Engineer: The target is a RelE/ParE family toxin from a type II toxin-antitoxin system of Pseudomonadota: MKPLRFLGTSRNDLRGFPMETRHAVGMELNRVQCGGMPSDWKPMPTVGIGVYELRIRAGGEWRVIYAAKFAEAVYVLHAFQKKDQQTRQSDIDIAKRRYKTLGGPTHA

The starting binder is a nanobody: QVQLVESGGGLVQPGRSLRLSCAASGYTIDIIISAWYRQAPGKQRELVASIFDSGGTYYADSVKGRFTISRDNGKNTVYLQMNSLKPEDTAVYYCNVDFGAYWGQGTQVTVSS

Co-folded model of the target and the binder:
Amino acid sequence: MKPLRFLGTSRNDLRGFPMETRHAVGMELNRVQCGGMPSDWKPMPTVGIGVYELRIRAGGEWRVIYAAKFAEAVYVLHAFQKKDQQTRQSDIDIAKRRYKTLGGPTHA
Amino acid sequence: QVQLVESGGGLVQPGRSLRLSCAASGYTIDIIISAWYRQAPGKQRELVASIFDSGGTYYADSVKGRFTISRDNGKNTVYLQMNSLKPEDTAVYYCNVDFGAYWGQGTQVTVSS
């Protein structure tokens, strides 16, 4: 089972999710840590290869963008409420920025 | 390095009680959420109860009114009080923190006559 790592403010942003949504996020991320997919998901190739969006409908539309292709961990890139039919470009850009920190020579 | 250690599991008769503990060490940031999950043989791991830093709690329907999650202030220890145990509660019980950022190794609970 892969460990879970939160980038940027993503862990703190989950404090803003409704209580039912927060427990569902934990259950769905556990499936991802075990090598599976969440119950409701979408690939996010505009953010990067191996990046997906976990989707929860519980008093609103809630999203968690994560990367699962890395051997060392599942990375949570961004967590937010979707307020229209398309993920906002600002949320995509946040996830992209955080994803790029994983692809750089951070230990070189 | 963060470690979570569960304890308090065992073999008990139906109708009895157990109290599980989950002690976190090496964790240097405030925990947002602590949770207990369980996994019976051949089944997926399921959420049993969770407690947020605000004190709010969640319980699965199957354990409401029988189980109570609590947290020891300042010691990073989470408890699960399990009353009126049934054979259906037989599982390995796992604690985690922060949505699965860290998991314990699990403790076996067996409810059998």
């Amino acid at each position: 089972m892969k460990p879970l790592r939160f980038l940027g403010t993503s862990r703190n942003d989950l404090r803003g999710f409704p209580m039912e949504t927060r427990h569902a996020v934990g259950m769905e991320l556990n499936r991802v840590q075990c090598g599976g997919m969440p119950s409701d998901w979408k690939p996010m190739p505009t953010v990067g290869i191996g990046v997906y969006e976990l989707r929860i409908r519980a008093g609103g539309e809630w999203r968690v963008i994560y990367a699962a292709k890395f051997a060392e961990a599942v990375y949570v890139l961004h967590a937010f409420q979707k307020k229209d039919q398309q993920t906002r470009q600002s949320d995509i850009d946040i996830a992209k920025r955080r994803y790029k920190t994983l692809g750089g020579p951070t230990h070189a | 390095q963060v470690q979570l250690v569960e304890s308090g599991g065992g073999l008990v008769q139906p109708g009895r009680s157990l109290r599980l503990s989950c002690a976190a060490s090496g964790y240097t940031i405030d925990i947002i959420i602590s949770a207990w999950y369980r996994q019976a043989p051949g089944k997926q791991r399921e959420l049993v109860a969770s407690i947020f830093d605000s004190g709010g709690t969640y319980y699965a329907d199957s354990v409401k009114g029988r189980f109570t999650i609590s947290r020891d202030n300042g010691k990073n220890t989470v408890y699960l009080q399990m009353n009126s145990l049934k054979p259906e509660d037989t599982a390995v019980y796992y604690c985690n923190v922060d949505f699965g950022a860290y998991w314990g190794q699990g403790t076996q609970v067996t409810v059998s006559s």

Where do they meet?

Analyst: Mostly along the target's helical stretch from Arg11 to Gln33, with Met1 and Phe6 alongside. Numbering is sequential along each chain, not by an antibody scheme. All structures and binding effects here are inferred by computation rather than measured.

Engineer: The binder's Ile32, in CDR1, rests against target Arg11 and Arg15. What does glutamate in its place do?

Analyst: Computed binding goes down, and no reliable pose emerges. Nearby arginines apparently do not guarantee that an acid fits.

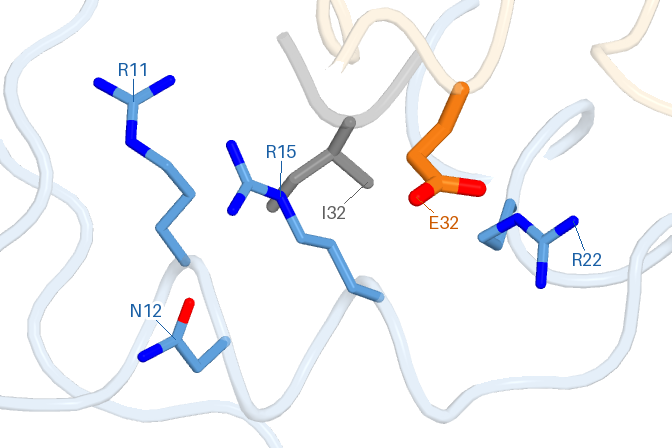
Glutamate (orange) in place of Ile32 (gray), with target Arg11, Arg15 and Arg22 (blue). Here and below, any dashes link polar atoms that lie close in one sampled model; the text follows the consensus of the predictions, so the two can differ.

Engineer: And histidine in place of Tyr58, which touches target His23 from CDR2?

Analyst: The calculation strongly disfavors it and leaves the pose uncertain. The smaller, more polar ring may cover His23 less well.

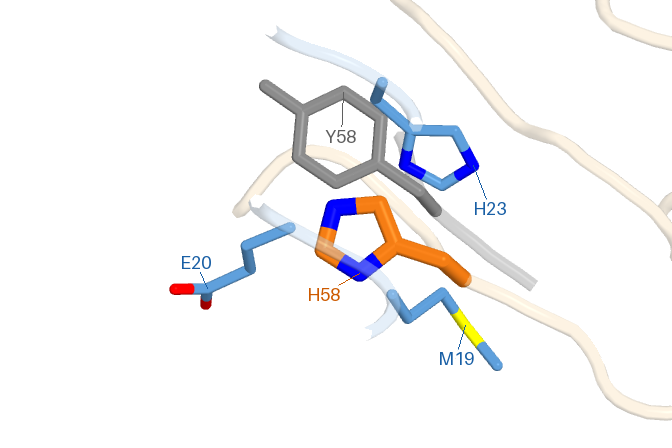
Histidine in place of Tyr58, with target Met19, Glu20 and His23.

Engineer: In CDR3, Asp98 forms a salt bridge with target Arg11. What about glutamine there?

Analyst: It is predicted to destabilize the complex greatly. New contacts are unclear, but a neutral amide cannot keep the charge pairing, a likely cause.

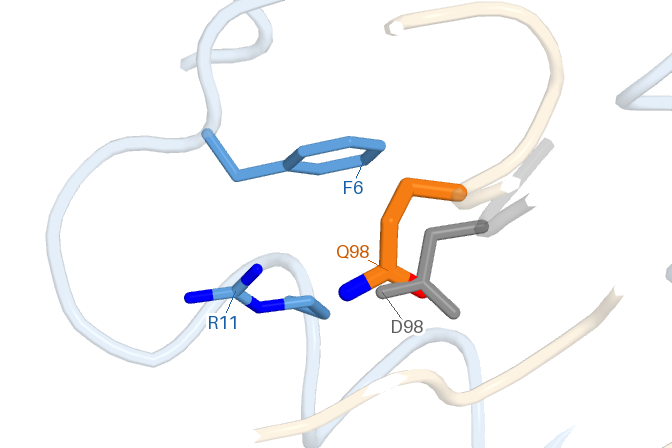
Glutamine in place of Asp98, with target Phe6 and Arg11.

Engineer: Take phenylalanine in place of Tyr58, beside target His23, with leucine in place of Phe99, which contacts target Phe6, Leu14, Arg22, Val25 and Gly26.

Analyst: The pair comes out behind in the prediction, without a dependable structure. The lost hydroxyl at 58, the lost ring at 99, or both could be responsible.

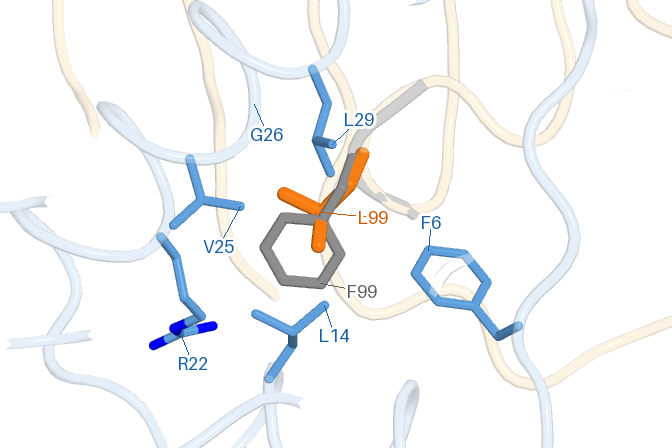
Leucine in place of Phe99, with target Phe6, Leu14 and Arg22.

Engineer: How about alanine in place of Asp53, the CDR2 salt bridge partner of target Arg15?

Analyst: Computed binding drops sharply. The pose is unresolved, though removing a second acid suggests again that pairing with the target's arginines matters.

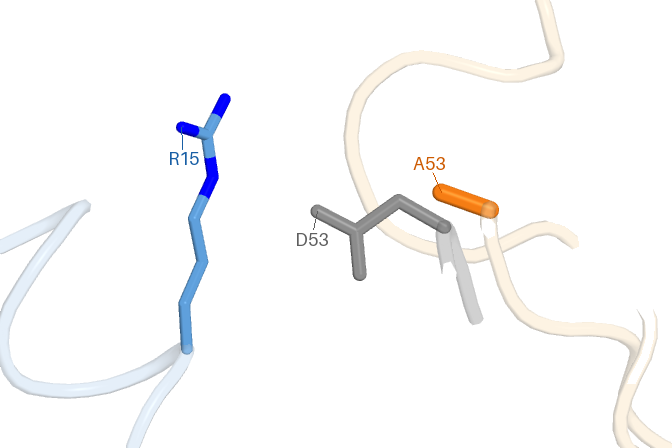
Alanine in place of Asp53, with target Arg15.

Engineer: And histidine in place of Gly100, which has a backbone hydrogen bond to target Gln33?

Analyst: That is expected to be a much weaker binder. It cannot be placed confidently; perhaps a side chain crowds the helix or distorts CDR3.

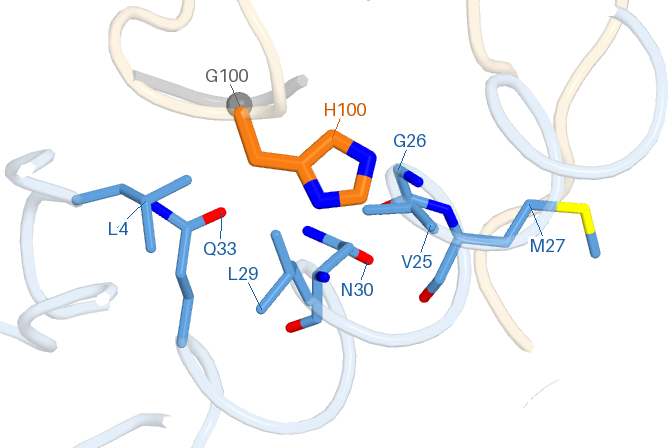
Histidine in place of Gly100, laid onto the parent's pose, with target Leu29, Asn30 and Gln33.

Engineer: What about asparagine in place of Ile32, against target Arg11 and Arg15?

Analyst: Computed binding goes up greatly, and this becomes the parent, the design that further mutations build on. Asn32 hydrogen bonds to target Arg22. Binder Ile33 now meets target Arg22 and His23, and binder Ser50 hydrogen bonds to that histidine. The binder gives up the contacts of Asp30, Phe52 and Asp53 with target Arg11, Arg22 and Arg15, respectively. A short, neutral amide may let the loops settle differently on the helix.

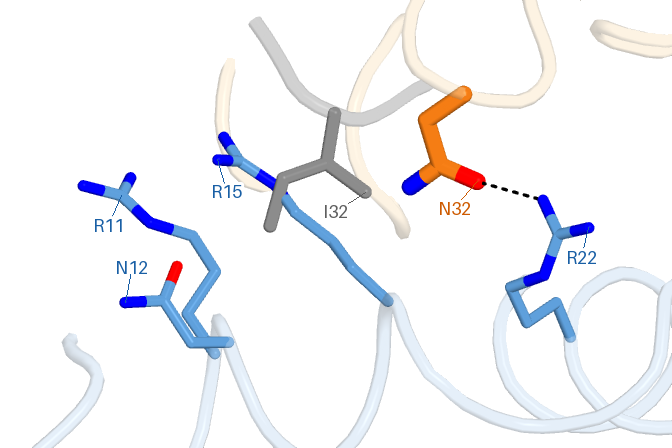
Asparagine in place of Ile32, with target Arg11, Arg15 and Arg22.

Engineer: Consider leucine in place of Ile33, on target Arg22 and His23, plus glycine in place of Phe99, on the target patch around Phe6 and Leu14.

Analyst: Together they fall far behind in the prediction, with no settled pose. Deleting the ring probably leaves a cavity, but the trial cannot separate the mutations.

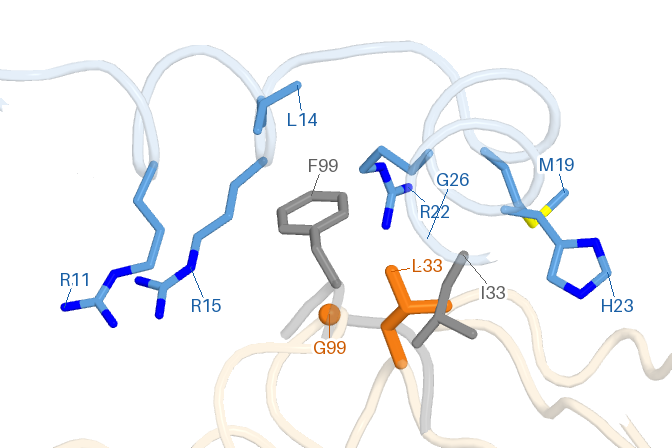
Glycine in place of Phe99 and leucine in place of Ile33, laid onto the parent's pose, with target Leu14, Arg22 and His23.

Engineer: What does tyrosine in place of Phe99 do on that patch?

Analyst: It is heavily disfavored by the calculation, and its contacts are uncertain. In this parent, the added hydroxyl may be buried without a partner.

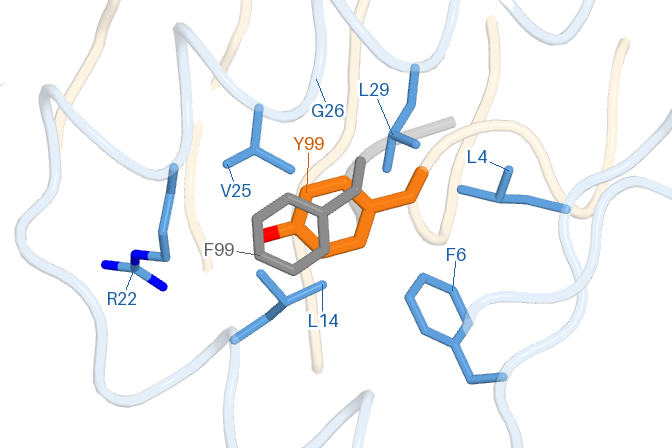
Tyrosine in place of Phe99, with target Phe6, Leu14 and Val25.

Engineer: And aspartate in place of Ile33, which lies against target Arg22 and His23?

Analyst: Computed binding falls steeply, with no trustworthy pose. In this setting, the charge may not repay the loss of nonpolar contact.

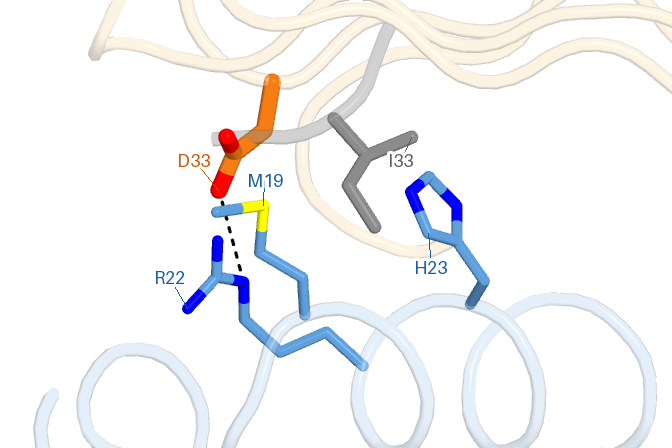
Aspartate in place of Ile33, with target Met19, Arg22 and His23.

Engineer: Binder Phe52 touches target Met19 and His23, and binder Tyr58 shares that histidine. What about methionine in place of both?

Analyst: A far weaker binder is expected. The geometry is unclear, but flexible chains may substitute poorly for one or both flat rings.

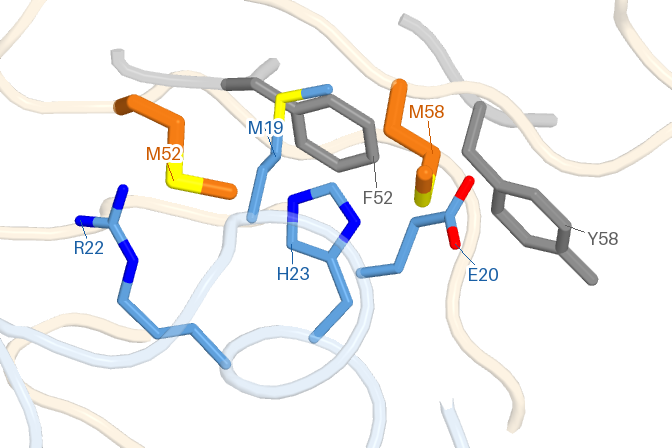
Methionines in place of Phe52 and Tyr58, with target Met19 and His23.

Engineer: How about lysine in place of Ser50, the CDR2 residue hydrogen bonded to target His23?

Analyst: It is predicted to destabilize the complex severely. No clear pose results; a long, charged chain probably lacks room there.

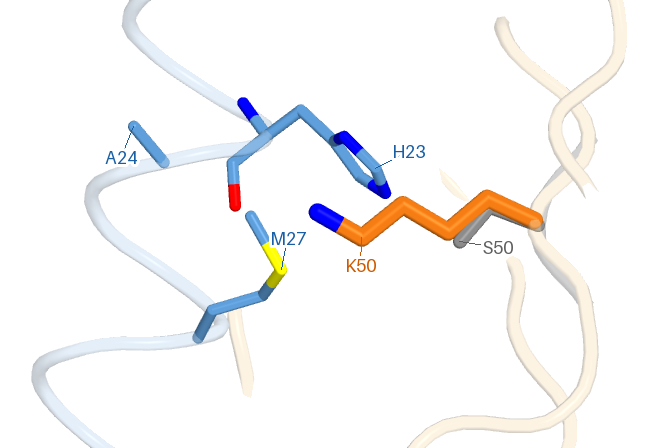
Lysine in place of Ser50, laid onto the parent's pose, with target His23, Ala24 and Met27.

Engineer: And glutamate in place of Ala101, which touches target Phe6 from CDR3?

Analyst: The calculation favors it, so it joins Asn32 in the parent. Glu101 keeps the Phe6 contact and forms a salt bridge with target Arg11, which loses its hydrogen bond to binder Tyr102. The charge pair plausibly outweighs that loss.

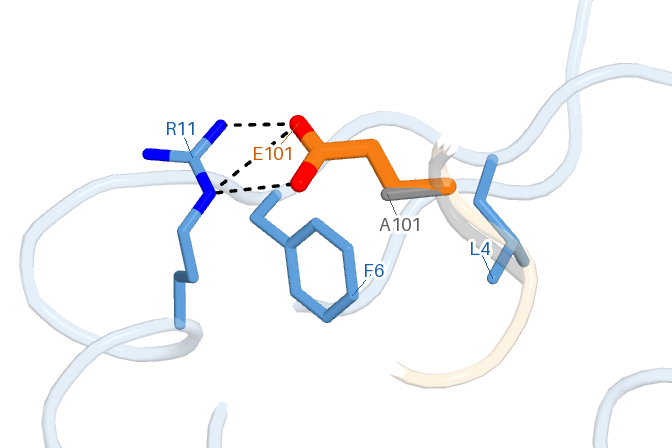
Glutamate in place of Ala101, with target Leu4, Phe6 and Arg11.

Engineer: In this parent, Phe99 contacts target Phe6, Leu14, Arg15 and Arg22. What does tyrosine in its place do now?

Analyst: It again comes out far behind in the prediction, with no reliable placement. Glu101 alone does not seem to help accommodate the hydroxyl.

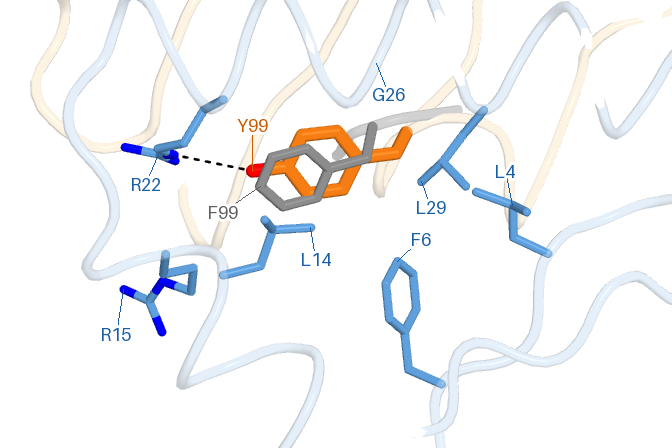
Tyrosine in place of Phe99, with target Phe6, Leu14, Arg15 and Arg22.

Engineer: What about aspartate in place of Ile33, on target Arg22 and His23, together with tyrosine in place of Phe99, on that same patch?

Analyst: The pair is predicted to stabilize the complex, and both are carried forward. Asp33 forms a salt bridge with target Arg22, while Tyr99 keeps the ring's contacts and adds target Gly26. Binder Asp30 meets target Arg15, and framework Tyr37 and Arg45 gain hydrogen bonds to target Gly26 and Asn30. Binder Asn32 loses its bond to target Arg22, Ser50 its packing against target His23, and Asp98 its salt bridge to target Arg11.

Tyrosine alone is disfavored in the same parent, so Asp33 makes the difference in its presence, perhaps by shifting the binder enough to fit the hydroxyl. Asp33 appears alone only without Glu101, so whether it needs Tyr99 is unknown.

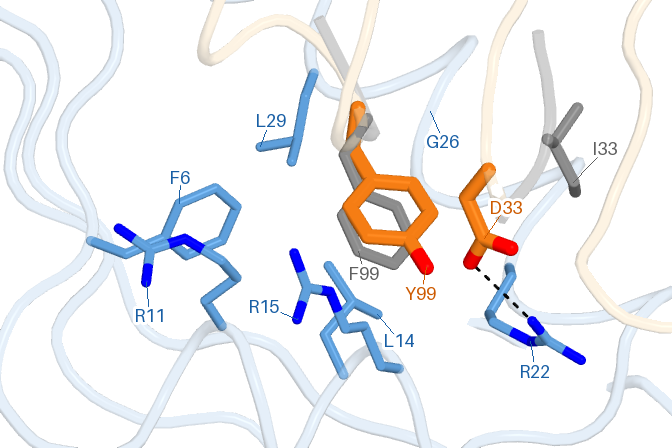
Tyrosine in place of Phe99 and aspartate in place of Ile33, with target Phe6, Leu14, Arg22 and Gly26.

Engineer: Take methionine in place of Phe52 and serine in place of Tyr58. Both rings touch target Met19 and His23, and Phe52 also reaches target Arg22.

Analyst: Computed binding goes down a long way, leaving the pose in doubt. Lost aromatic packing is a likely cause, though neither mutation can be singled out.

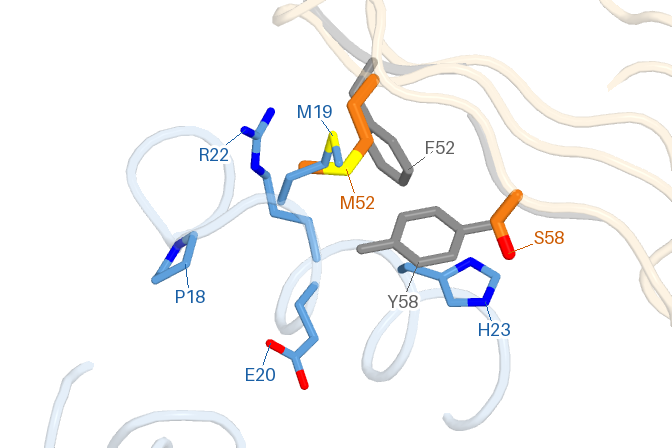
Methionine in place of Phe52 and serine in place of Tyr58, laid onto the parent's pose, with target Met19, Arg22 and His23.

Engineer: And threonine in place of Gly100, with its backbone bond to target Gln33?

Analyst: The calculation strongly disfavors it and gives no firm structure. As with histidine, the space or the loop's shape may require glycine.

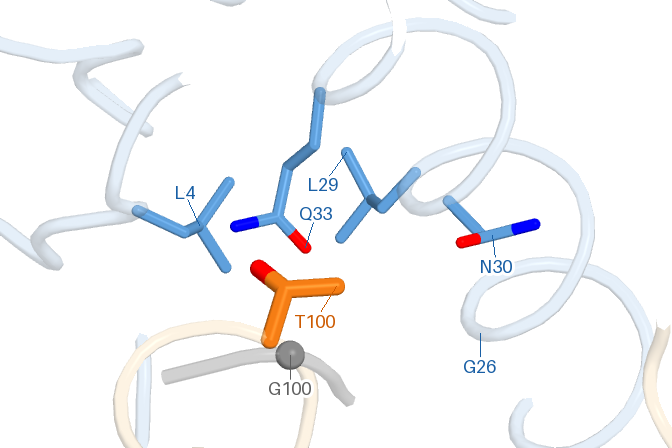
Threonine in place of Gly100, laid onto the parent's pose, with target Leu29, Asn30 and Gln33.

Engineer: Which design leads overall?

Analyst: The one carrying Asn32, Asp33, Tyr99 and Glu101. It has a confidently modelled interface and is expected to bind far more strongly than the start: QVQLVESGGGLVQPGRSLRLSCAASGYTIDINDSAWYRQAPGKQRELVASIFDSGGTYYADSVKGRFTISRDNGKNTVYLQMNSLKPEDTAVYYCNVDYGEYWGQGTQVTVSS

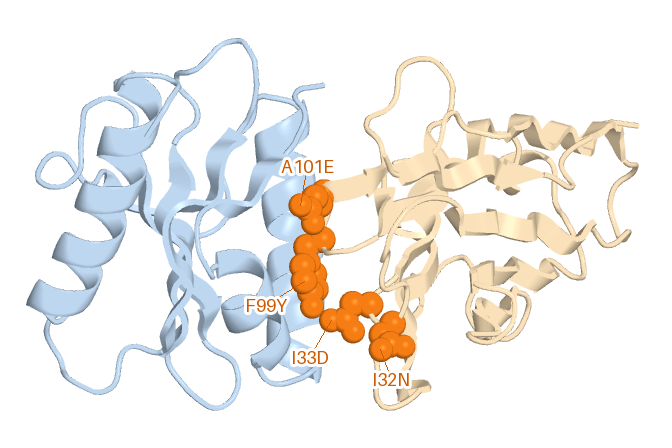
The final complex, with the target pale blue, the binder pale orange and the mutated side chains as orange spheres.

Engineer: What does this target want from a binder?

Analyst: The predictions favor well-placed acids facing its arginines: in the final model, binder Asp33 and Asp53 pair with target Arg22, Asp98 with target Arg15, and Glu101 with target Arg11. They favor an aromatic ring at binder position 99, over target Phe6 and Leu14, and rings at 52 and 58, over target Met19 and His23. Compact residues suit the binder elsewhere: asparagine at 32, serine at 50 and glycine at 100.

They disfavor glutamate at 32, histidine at 58, neutralizing 53 or 98, enlarging 50 or 100, and stripping away the rings. Asp33 and Tyr99 come out ahead only together, alongside Glu101, so mutations disfavored singly can still be worth trying in combination.